# Nanobody edits against a DUF982 domain-containing protein from Mesorhizobium

Target: MTLARCRKVARPTGAHHGPSNLHPSSARLPPTHWFSPPVPVSGEQTGMTHMVNTVEAASEHLLQWTKRGPKWNQAVRACMAALADQATPQEVRRCFRLAAMEEGKLVGAAEKA

Starting nanobody, numbered sequentially along the chain: QVQLVESGGGLVQPGGSLRLSCAASRSISDSLVMGWYRQAPGKERESVASHLLVGIIYYADSVKGRFTISRDNAKNTVYLQMNSLKPEDTAVYYCTTLGADEEPASWGQGTQVTVSS

Modelled complex:
Amino acid sequence: MTLARCRKVARPTGAHHGPSNLHPSSARLPPTHWFSPPVPVSGEQTGMTHMVNTVEAASEHLLQWTKRGPKWNQAVRACMAALADQATPQEVRRCFRLAAMEEGKLVGAAEKA
Amino acid sequence: QVQLVESGGGLVQPGGSLRLSCAASRSISDSLVMGWYRQAPGKERESVASHLLVGIIYYADSVKGRFTISRDNAKNTVYLQMNSLKPEDTAVYYCTTLGADEEPASWGQGTQVTVSS
Repeated sequence: MTLARCRKVARPTGAHHGPSNLHPSSARLPPTHWFSPPVPVSGEQTGMTHMVNTVEAASEHLLQWTKRGPKWNQAVRACMAALADQATPQEVRRCFRLAAMEEGKLVGAAEKA
Repeated sequence: QVQLVESGGGLVQPGGSLRLSCAASRSISDSLVMGWYRQAPGKERESVASHLLVGIIYYADSVKGRFTISRDNAKNTVYLQMNSLKPEDTAVYYCTTLGADEEPASWGQGTQVTVSS
């Protein structure tokens, strides 16, 4: 009798270092850079809210936006750094949220000067 | 300071194709963003296509499947291949970049695309 086991005990014993995620076998799906909590942004269509929780998704939204002011610049640079593993996804979240406020796309935020 | 010069615009019939070029005055190999905006008369400017250095690409829904952005670092040039053109694609198309330094984004002067019978 063959027992079906959960053979994948994915325990990151120090494997969160180095560029192993750049291995050719993983080239189909590049690593996703998650952050939390999600940043709620409005889309182009009225009433649509997108819950942005990855650096990759934040990058796509930034490229859609048109004002491209100082906070947008900083968010793009943060995204690039995080995609190169030279900044954290949480750093991106902070910068992206400010860029969303600058673009007028941040949903449900209490405005602070 | 980078200078951007767009070219390749013109008058084309519906269903036709054009390729826009954006020549930069200095190397674009480390530019974080290269992209194309357009603005039609009486409309707000919209982002058409943009290319992040690491390969993330954005296309507006109205142009997906018809337009392709690319860059040639050896020629310091960004391209927008526009296929299956429609009258609603009529606009001035602007090239834009964001460099690796802390300077603001740069824009070109624009090139006119007119799609008309």

All structures and effects on binding described here are computed, so they are plausible estimates rather than measurements.

## CDR2 and CDR3 along the target helices

The first mutant is Ser50→Ile + Val54→Leu + Tyr58→Arg. In the starting binder, Ser50 touches target Leu63 and hydrogen-bonds to Arg68, Val54 rests on Met80 and Leu83, and Tyr58 lies against Leu63 and Gln64. The modelled interface deteriorates sharply, with no reliable docking. Isoleucine cannot make the serine's hydrogen bond and arginine replaces a flat ring with a flexible charge, so either could contribute.

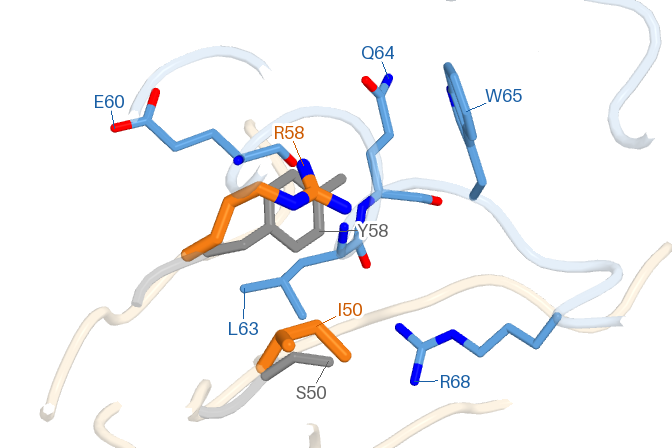
Tyr58→Arg and Ser50→Ile overlaid on the earlier pose near target Leu63, Gln64 and Arg68, with old side chains gray, new ones orange and target residues blue. Here and below, any dashes link polar atoms that lie close in one sampled model; the text counts only contacts that most of the models share.

Gly99→Leu + Ala100→Pro changes two CDR3 residues whose backbones hydrogen-bond to target Arg77. Predicted binding is essentially unchanged, and the starting design remains the running best. Both bonds survive, presumably because they need no particular side chain. Binder Val33 gains contact with target Val76, and binder Glu103 with Asn73, to no net benefit.

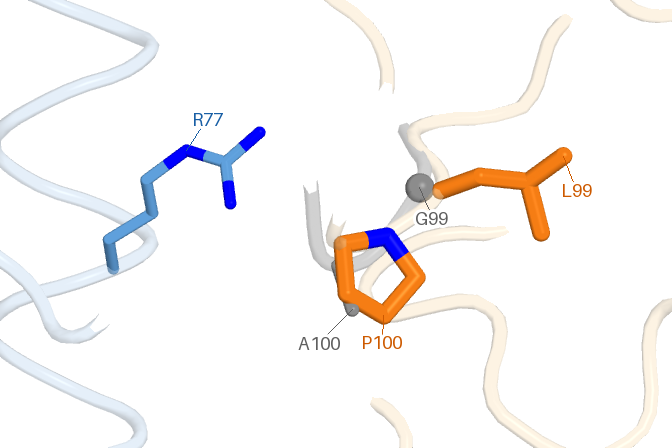
Gly99→Leu and Ala100→Pro beside target Arg77.

Tyr58→His + Pro104→Leu replaces the ring on target Leu63 and Gln64 and a proline that grazes Asn73. The pair is expected to hurt. Both new residues keep those partners, but despite some gains elsewhere, binder Val54, Ile56 and Leu98 lose target Leu83, Glu56 and Val76, respectively. The smaller, more polar histidine may seat CDR2 less well.

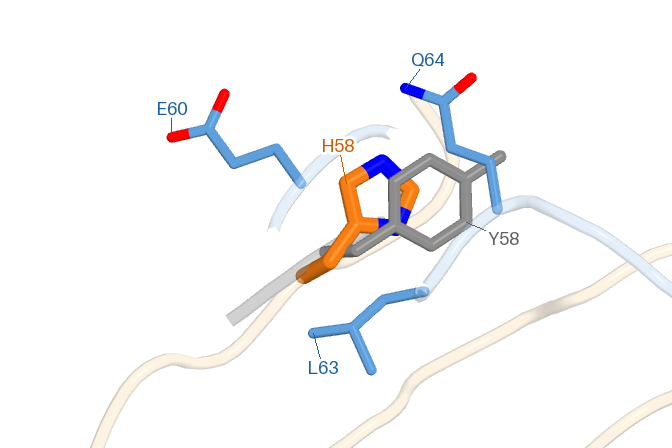
Tyr58→His with target Glu60, Leu63 and Gln64.

In Tyr58→Leu + Ala100→Ile, the binder again gives up the tyrosine on target Leu63 and Gln64, along with an alanine whose backbone binds Arg77. This is predicted to destabilize the complex severely, leaving no dependable pose. Leucine lacks the ring's broad face, and branched isoleucine could distort CDR3.

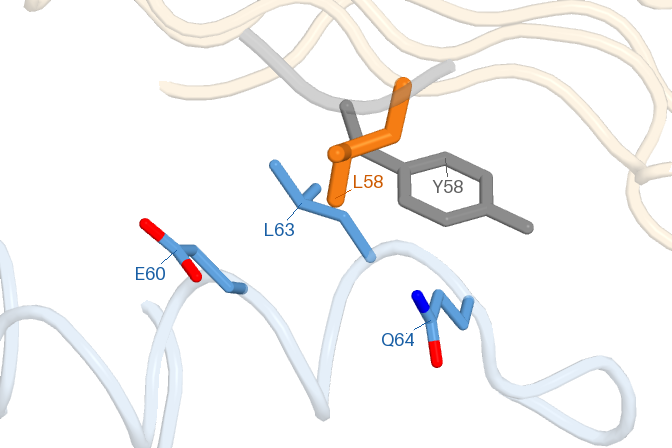
Tyr58→Leu with target Glu60, Leu63 and Gln64.

Leu52→Thr + Tyr58→Glu + Asp101→Gln alters the binder's contacts with target Met80, with Leu63 and Gln64, and, through the backbone, with Arg77. Binding is predicted to weaken greatly, and the model cannot place the nanobody with confidence. Two largely hydrophobic contacts become polar, and the new glutamate may also be repelled by nearby target Glu60.

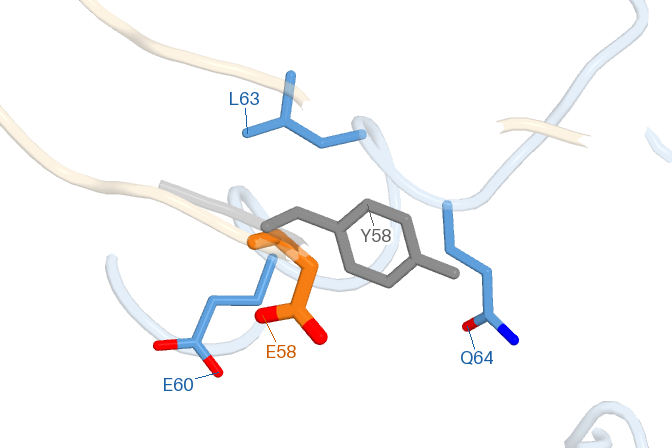
Tyr58→Glu overlaid on the earlier pose near target Glu60, Leu63 and Gln64.

The next mutant, Ile56→Leu + Gly99→Leu, changes an isoleucine packed against target Glu56 and Ser59 and the glycine bonded to Arg77. The modelled interface deteriorates. Binder Leu56 only brushes Glu56, Ser59 and Leu63, and Leu99 loses the backbone bond. Since Leu99 is tolerated alongside Pro100, suspicion falls on the shifted branch at position 56, though the proline may have masked a cost.

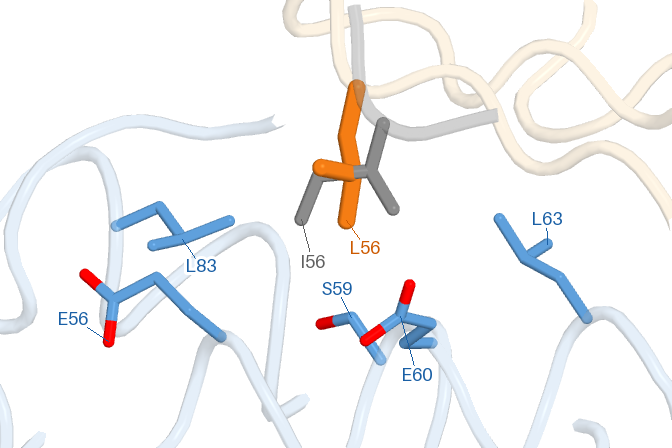
Ile56→Leu among target Glu56, Ser59, Leu63 and Leu83.

Ser50→Asp + Tyr58→Phe + Asp101→Leu involves the serine on target Leu63 and Arg68, the tyrosine on Leu63 and Gln64, and the aspartate whose backbone binds Arg77. It is expected to hurt badly, and no convincing complex emerges. Aspartate could in principle pair with Arg68, but burying its charge against Leu63 is probably costly. The effect of losing the tyrosine's hydroxyl cannot be separated from the other edits.

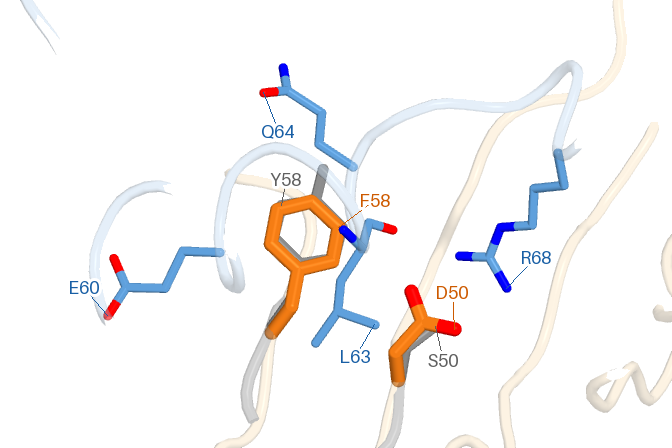
Tyr58→Phe and Ser50→Asp overlaid on the earlier pose near target Leu63, Gln64 and Arg68.

## The hydrophobic surface around target Met80 and Leu83

Leu32→Ile + Val54→Pro + Glu102→Gln spans all three binder loops. Leu32 sits on target Arg77 and Met80, Val54 on Met80 and Leu83, and Glu102 just reaches Arg77. The combination is predicted to strengthen binding and becomes the running best. Ile32 keeps both partners, Pro54 keeps Leu83, and Gln102 lightly touches Asn73 and Arg77. Binder Leu52 leaves Met80 and now lies on Ser59 and Leu63. Proline may steady the CDR2 turn, but the contacts do not clearly explain the gain.

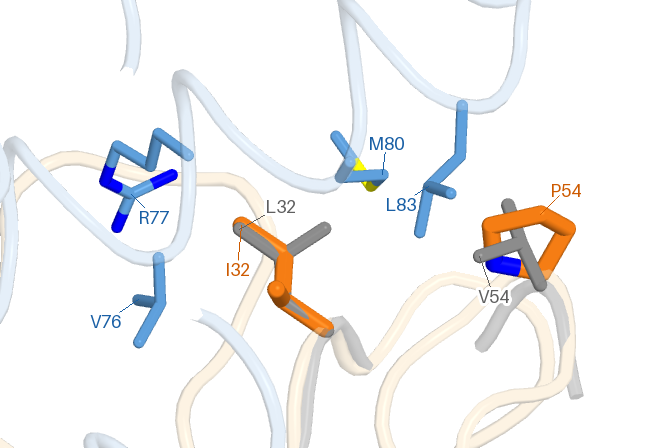
Leu32→Ile and Val54→Pro near target Val76, Arg77, Met80 and Leu83, with the old binder overlaid on the new pose.

On this background comes Leu52→Tyr + Ile56→Leu + Leu98→Arg. Binder Leu52 contacts target Ser59 and Leu63, Ile56 contacts Glu56, Ser59 and Leu83, and Leu98 contacts Trp72 and Asn73. The modelled interface deteriorates so far that the pose becomes uncertain. Tyrosine may not fit the leucine's space, and arginine brings positive charge to a face already carrying target Arg68 and Arg77.

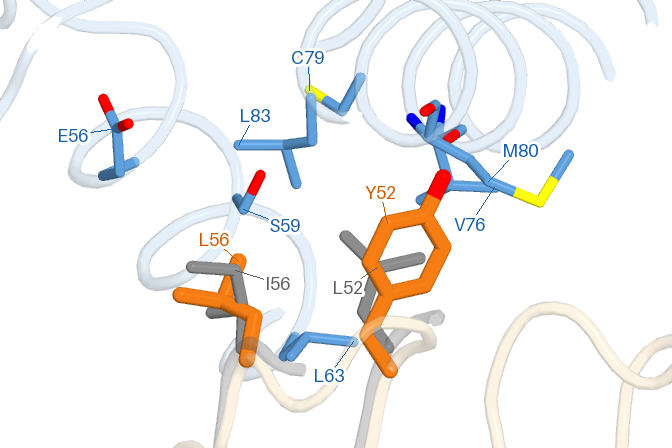
Ile56→Leu and Leu52→Tyr overlaid on the earlier pose near target Ser59, Leu63, Val76 and Leu83.

Leu52→Phe + Leu53→Met + Pro54→Glu rewrites a CDR2 stretch in which Leu52 meets target Ser59 and Leu63, Leu53 meets Met80, and Pro54 meets Leu83. A large loss of binding is predicted, with no trustworthy placement. Glutamate puts a charge against a nonpolar surface and frees the turn, while phenylalanine may crowd its site.

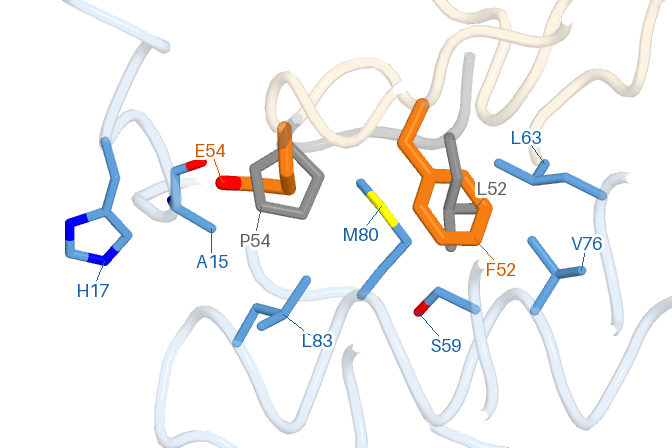
Leu52→Phe and Pro54→Glu with target Ser59, Leu63, Met80 and Leu83.

Val33→Ile + Leu52→Val + Pro54→Tyr resizes the binder side chains on target Leu63 and Trp72, on Ser59 and Leu63, and on Leu83. These edits are predicted to destabilize the complex heavily, and docking is again unresolved. All three remain largely hydrophobic, which suggests that this surface selects for shape as well.

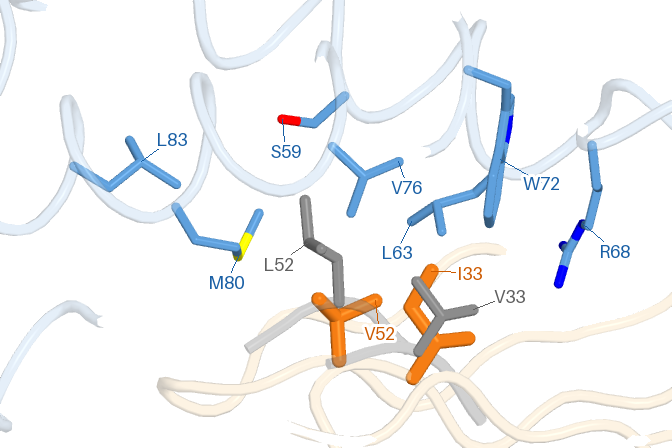
Val33→Ile and Leu52→Val with target Ser59, Leu63, Trp72 and Val76.

With Val33→Ala + Leu52→Gly + Leu53→Ser, the binder trims the valine on target Leu63 and Trp72, the leucine on Ser59 and Leu63, and the leucine on Met80. The mutant is expected to hurt greatly and yields no settled pose. Removing so much nonpolar surface probably leaves the target's hydrophobic residues poorly covered.

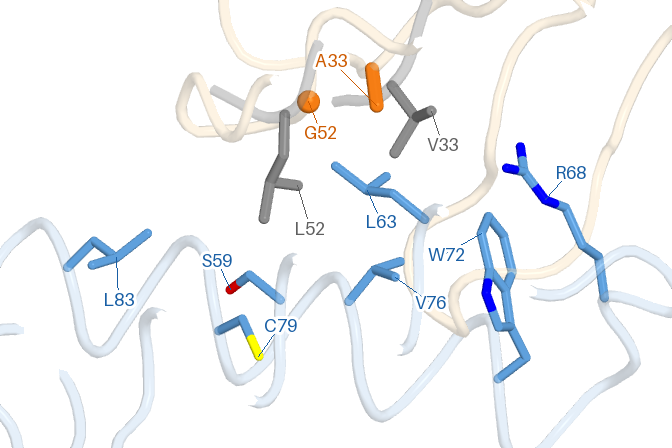
Leu52→Gly and Val33→Ala overlaid on the earlier pose near target Leu63, Trp72 and Val76.

Ile56→Leu + Gly99→Val revisits the isoleucine on target Glu56, Ser59 and Leu83 and the glycine bonded to Arg77. Predicted binding weakens markedly. Binder Leu56 retains only Ser59, the backbones of binder residues 99 and 101 lose their bonds to Arg77, and binder Lys64 approaches the like charge of target Arg28. Leucine again seems to pack less fully than isoleucine, and valine may strain a loop shape that glycine allows.

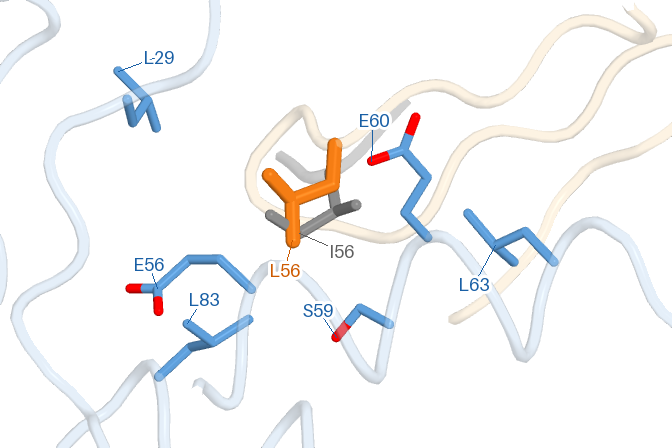
Ile56→Leu among target Glu56, Ser59, Leu63 and Leu83.

## CDR3 and the rim of the interface

In Met34→Thr + Ala100→Pro + Pro104→Arg, the binder's methionine has no lasting target contact, the alanine's backbone binds target Arg77, and the proline grazes Asn73. The modelled interface improves, and this mutant takes over as the running best. Thr34 stays off the target, Pro100 keeps the bond, and Arg104 only skims Asn73. Binder Ile32 and Leu52 gain target Val76, and the Gln102 backbone bonds to Asn73, while Asp101 loses its bond to Arg77. The benefit seems indirect, perhaps a resettling of the loops, and cannot be assigned to Pro100, which also appears in a neutral mutant.

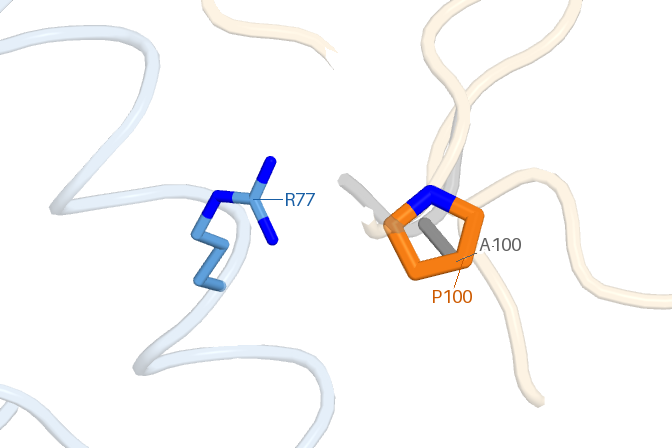
Ala100→Pro beside target Arg77.

Tyr58→Leu + Arg104→Lys exchanges the ring on target Leu63 and Gln64 and the arginine near Asn73. It is predicted to weaken binding considerably. Binder Leu58 touches Glu60 as well as Leu63 and Gln64, but Lys104 makes no persistent contact and Leu52 loses target Val76. The contacts hardly account for so large a drop. Every mutant lacking Tyr58 fares worse, which points to the tyrosine, although it is never changed alone.

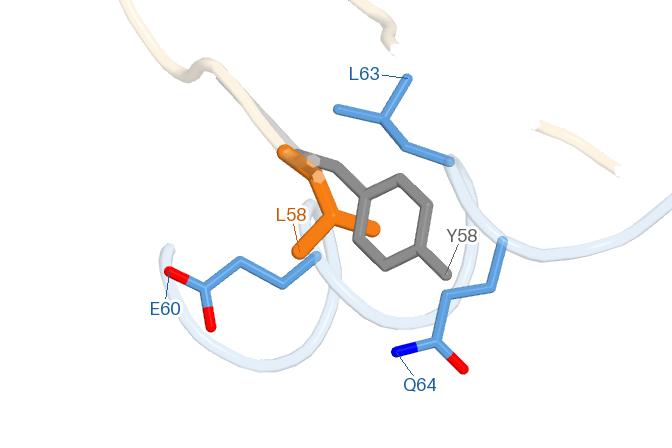
Tyr58→Leu with target Glu60, Leu63 and Gln64.

Gly55→Trp + Ala105→Glu changes two binder residues that have no steady contact with the target. The pair is predicted to stabilize the complex and is carried forward. Trp55 packs against target Leu83, and Glu105 lies along Arg68 and forms a salt bridge with it. Binder Leu52 picks up Ser59, while Ser50 gives up its hydrogen bond to Arg68. Added nonpolar cover and a complementary charge plausibly both contribute, though their shares are unknown.

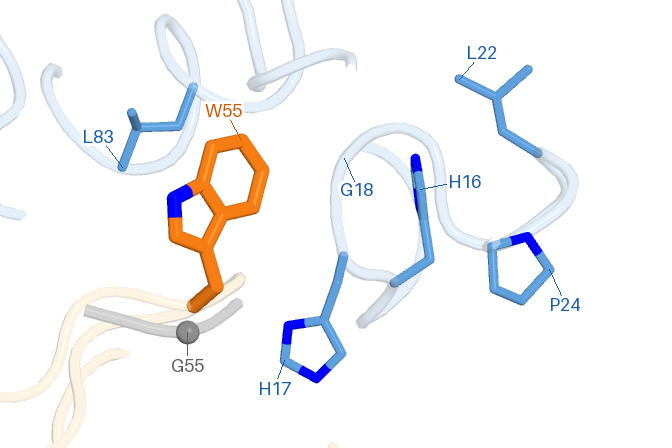
Gly55→Trp near target His16, His17 and Leu83.

## The resulting design

The best design overall carries Leu32→Ile + Met34→Thr + Val54→Pro + Gly55→Trp + Ala100→Pro + Glu102→Gln + Pro104→Arg + Ala105→Glu. It is expected to bind far better than the starting nanobody, and its interface is modelled with confidence.

Final sequence: QVQLVESGGGLVQPGGSLRLSCAASRSISDSIVTGWYRQAPGKERESVASHLLPWIIYYADSVKGRFTISRDNAKNTVYLQMNSLKPEDTAVYYCTTLGPDQERESWGQGTQVTVSS

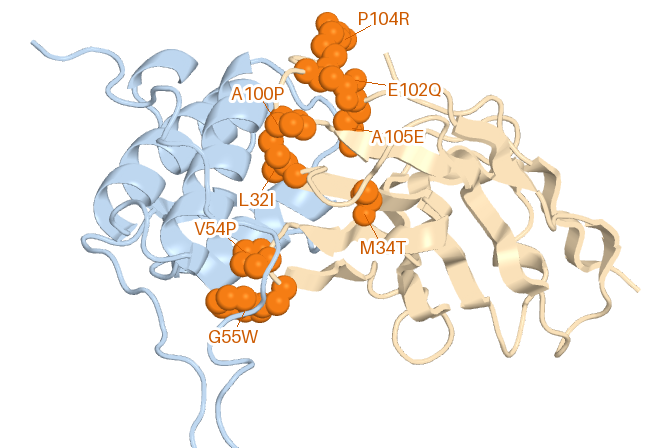
The whole final complex, with the target pale blue, the binder pale orange and the side chains that differ from the start as orange spheres.

## What the target wants from a binder

The predictions favor closely fitted nonpolar side chains over target Leu63, Trp72, Val76, Met80 and Leu83. The binder supplies Ile32, Val33, Leu52, Leu53, Pro54, Ile56 and Leu98, with Trp55 adding cover at Leu83. Tyrosine is preferred at binder position 58, across target Leu63 and Gln64, and a small, uncharged serine at position 50.

The polar contacts call for two kinds of partner. Target Arg77 and Asn73 hydrogen-bond to the CDR3 backbone at Pro100, Gln102 and Glu103, so loop shape probably matters more there than side-chain chemistry. Target Arg68 takes a hydrogen bond from framework Tyr37 and a salt bridge from Glu105, while framework Ser47 bonds to the backbone of target Leu63.

The predictions disfavor replacing binder Tyr58, making Leu52 larger or smaller, swapping Ile56 for leucine, and putting charge into the hydrophobic contacts. Because every edit is made in combination, these preferences are inferences from recurring patterns. The modelled gains come with that core preserved and with changes to the loops and rim around it.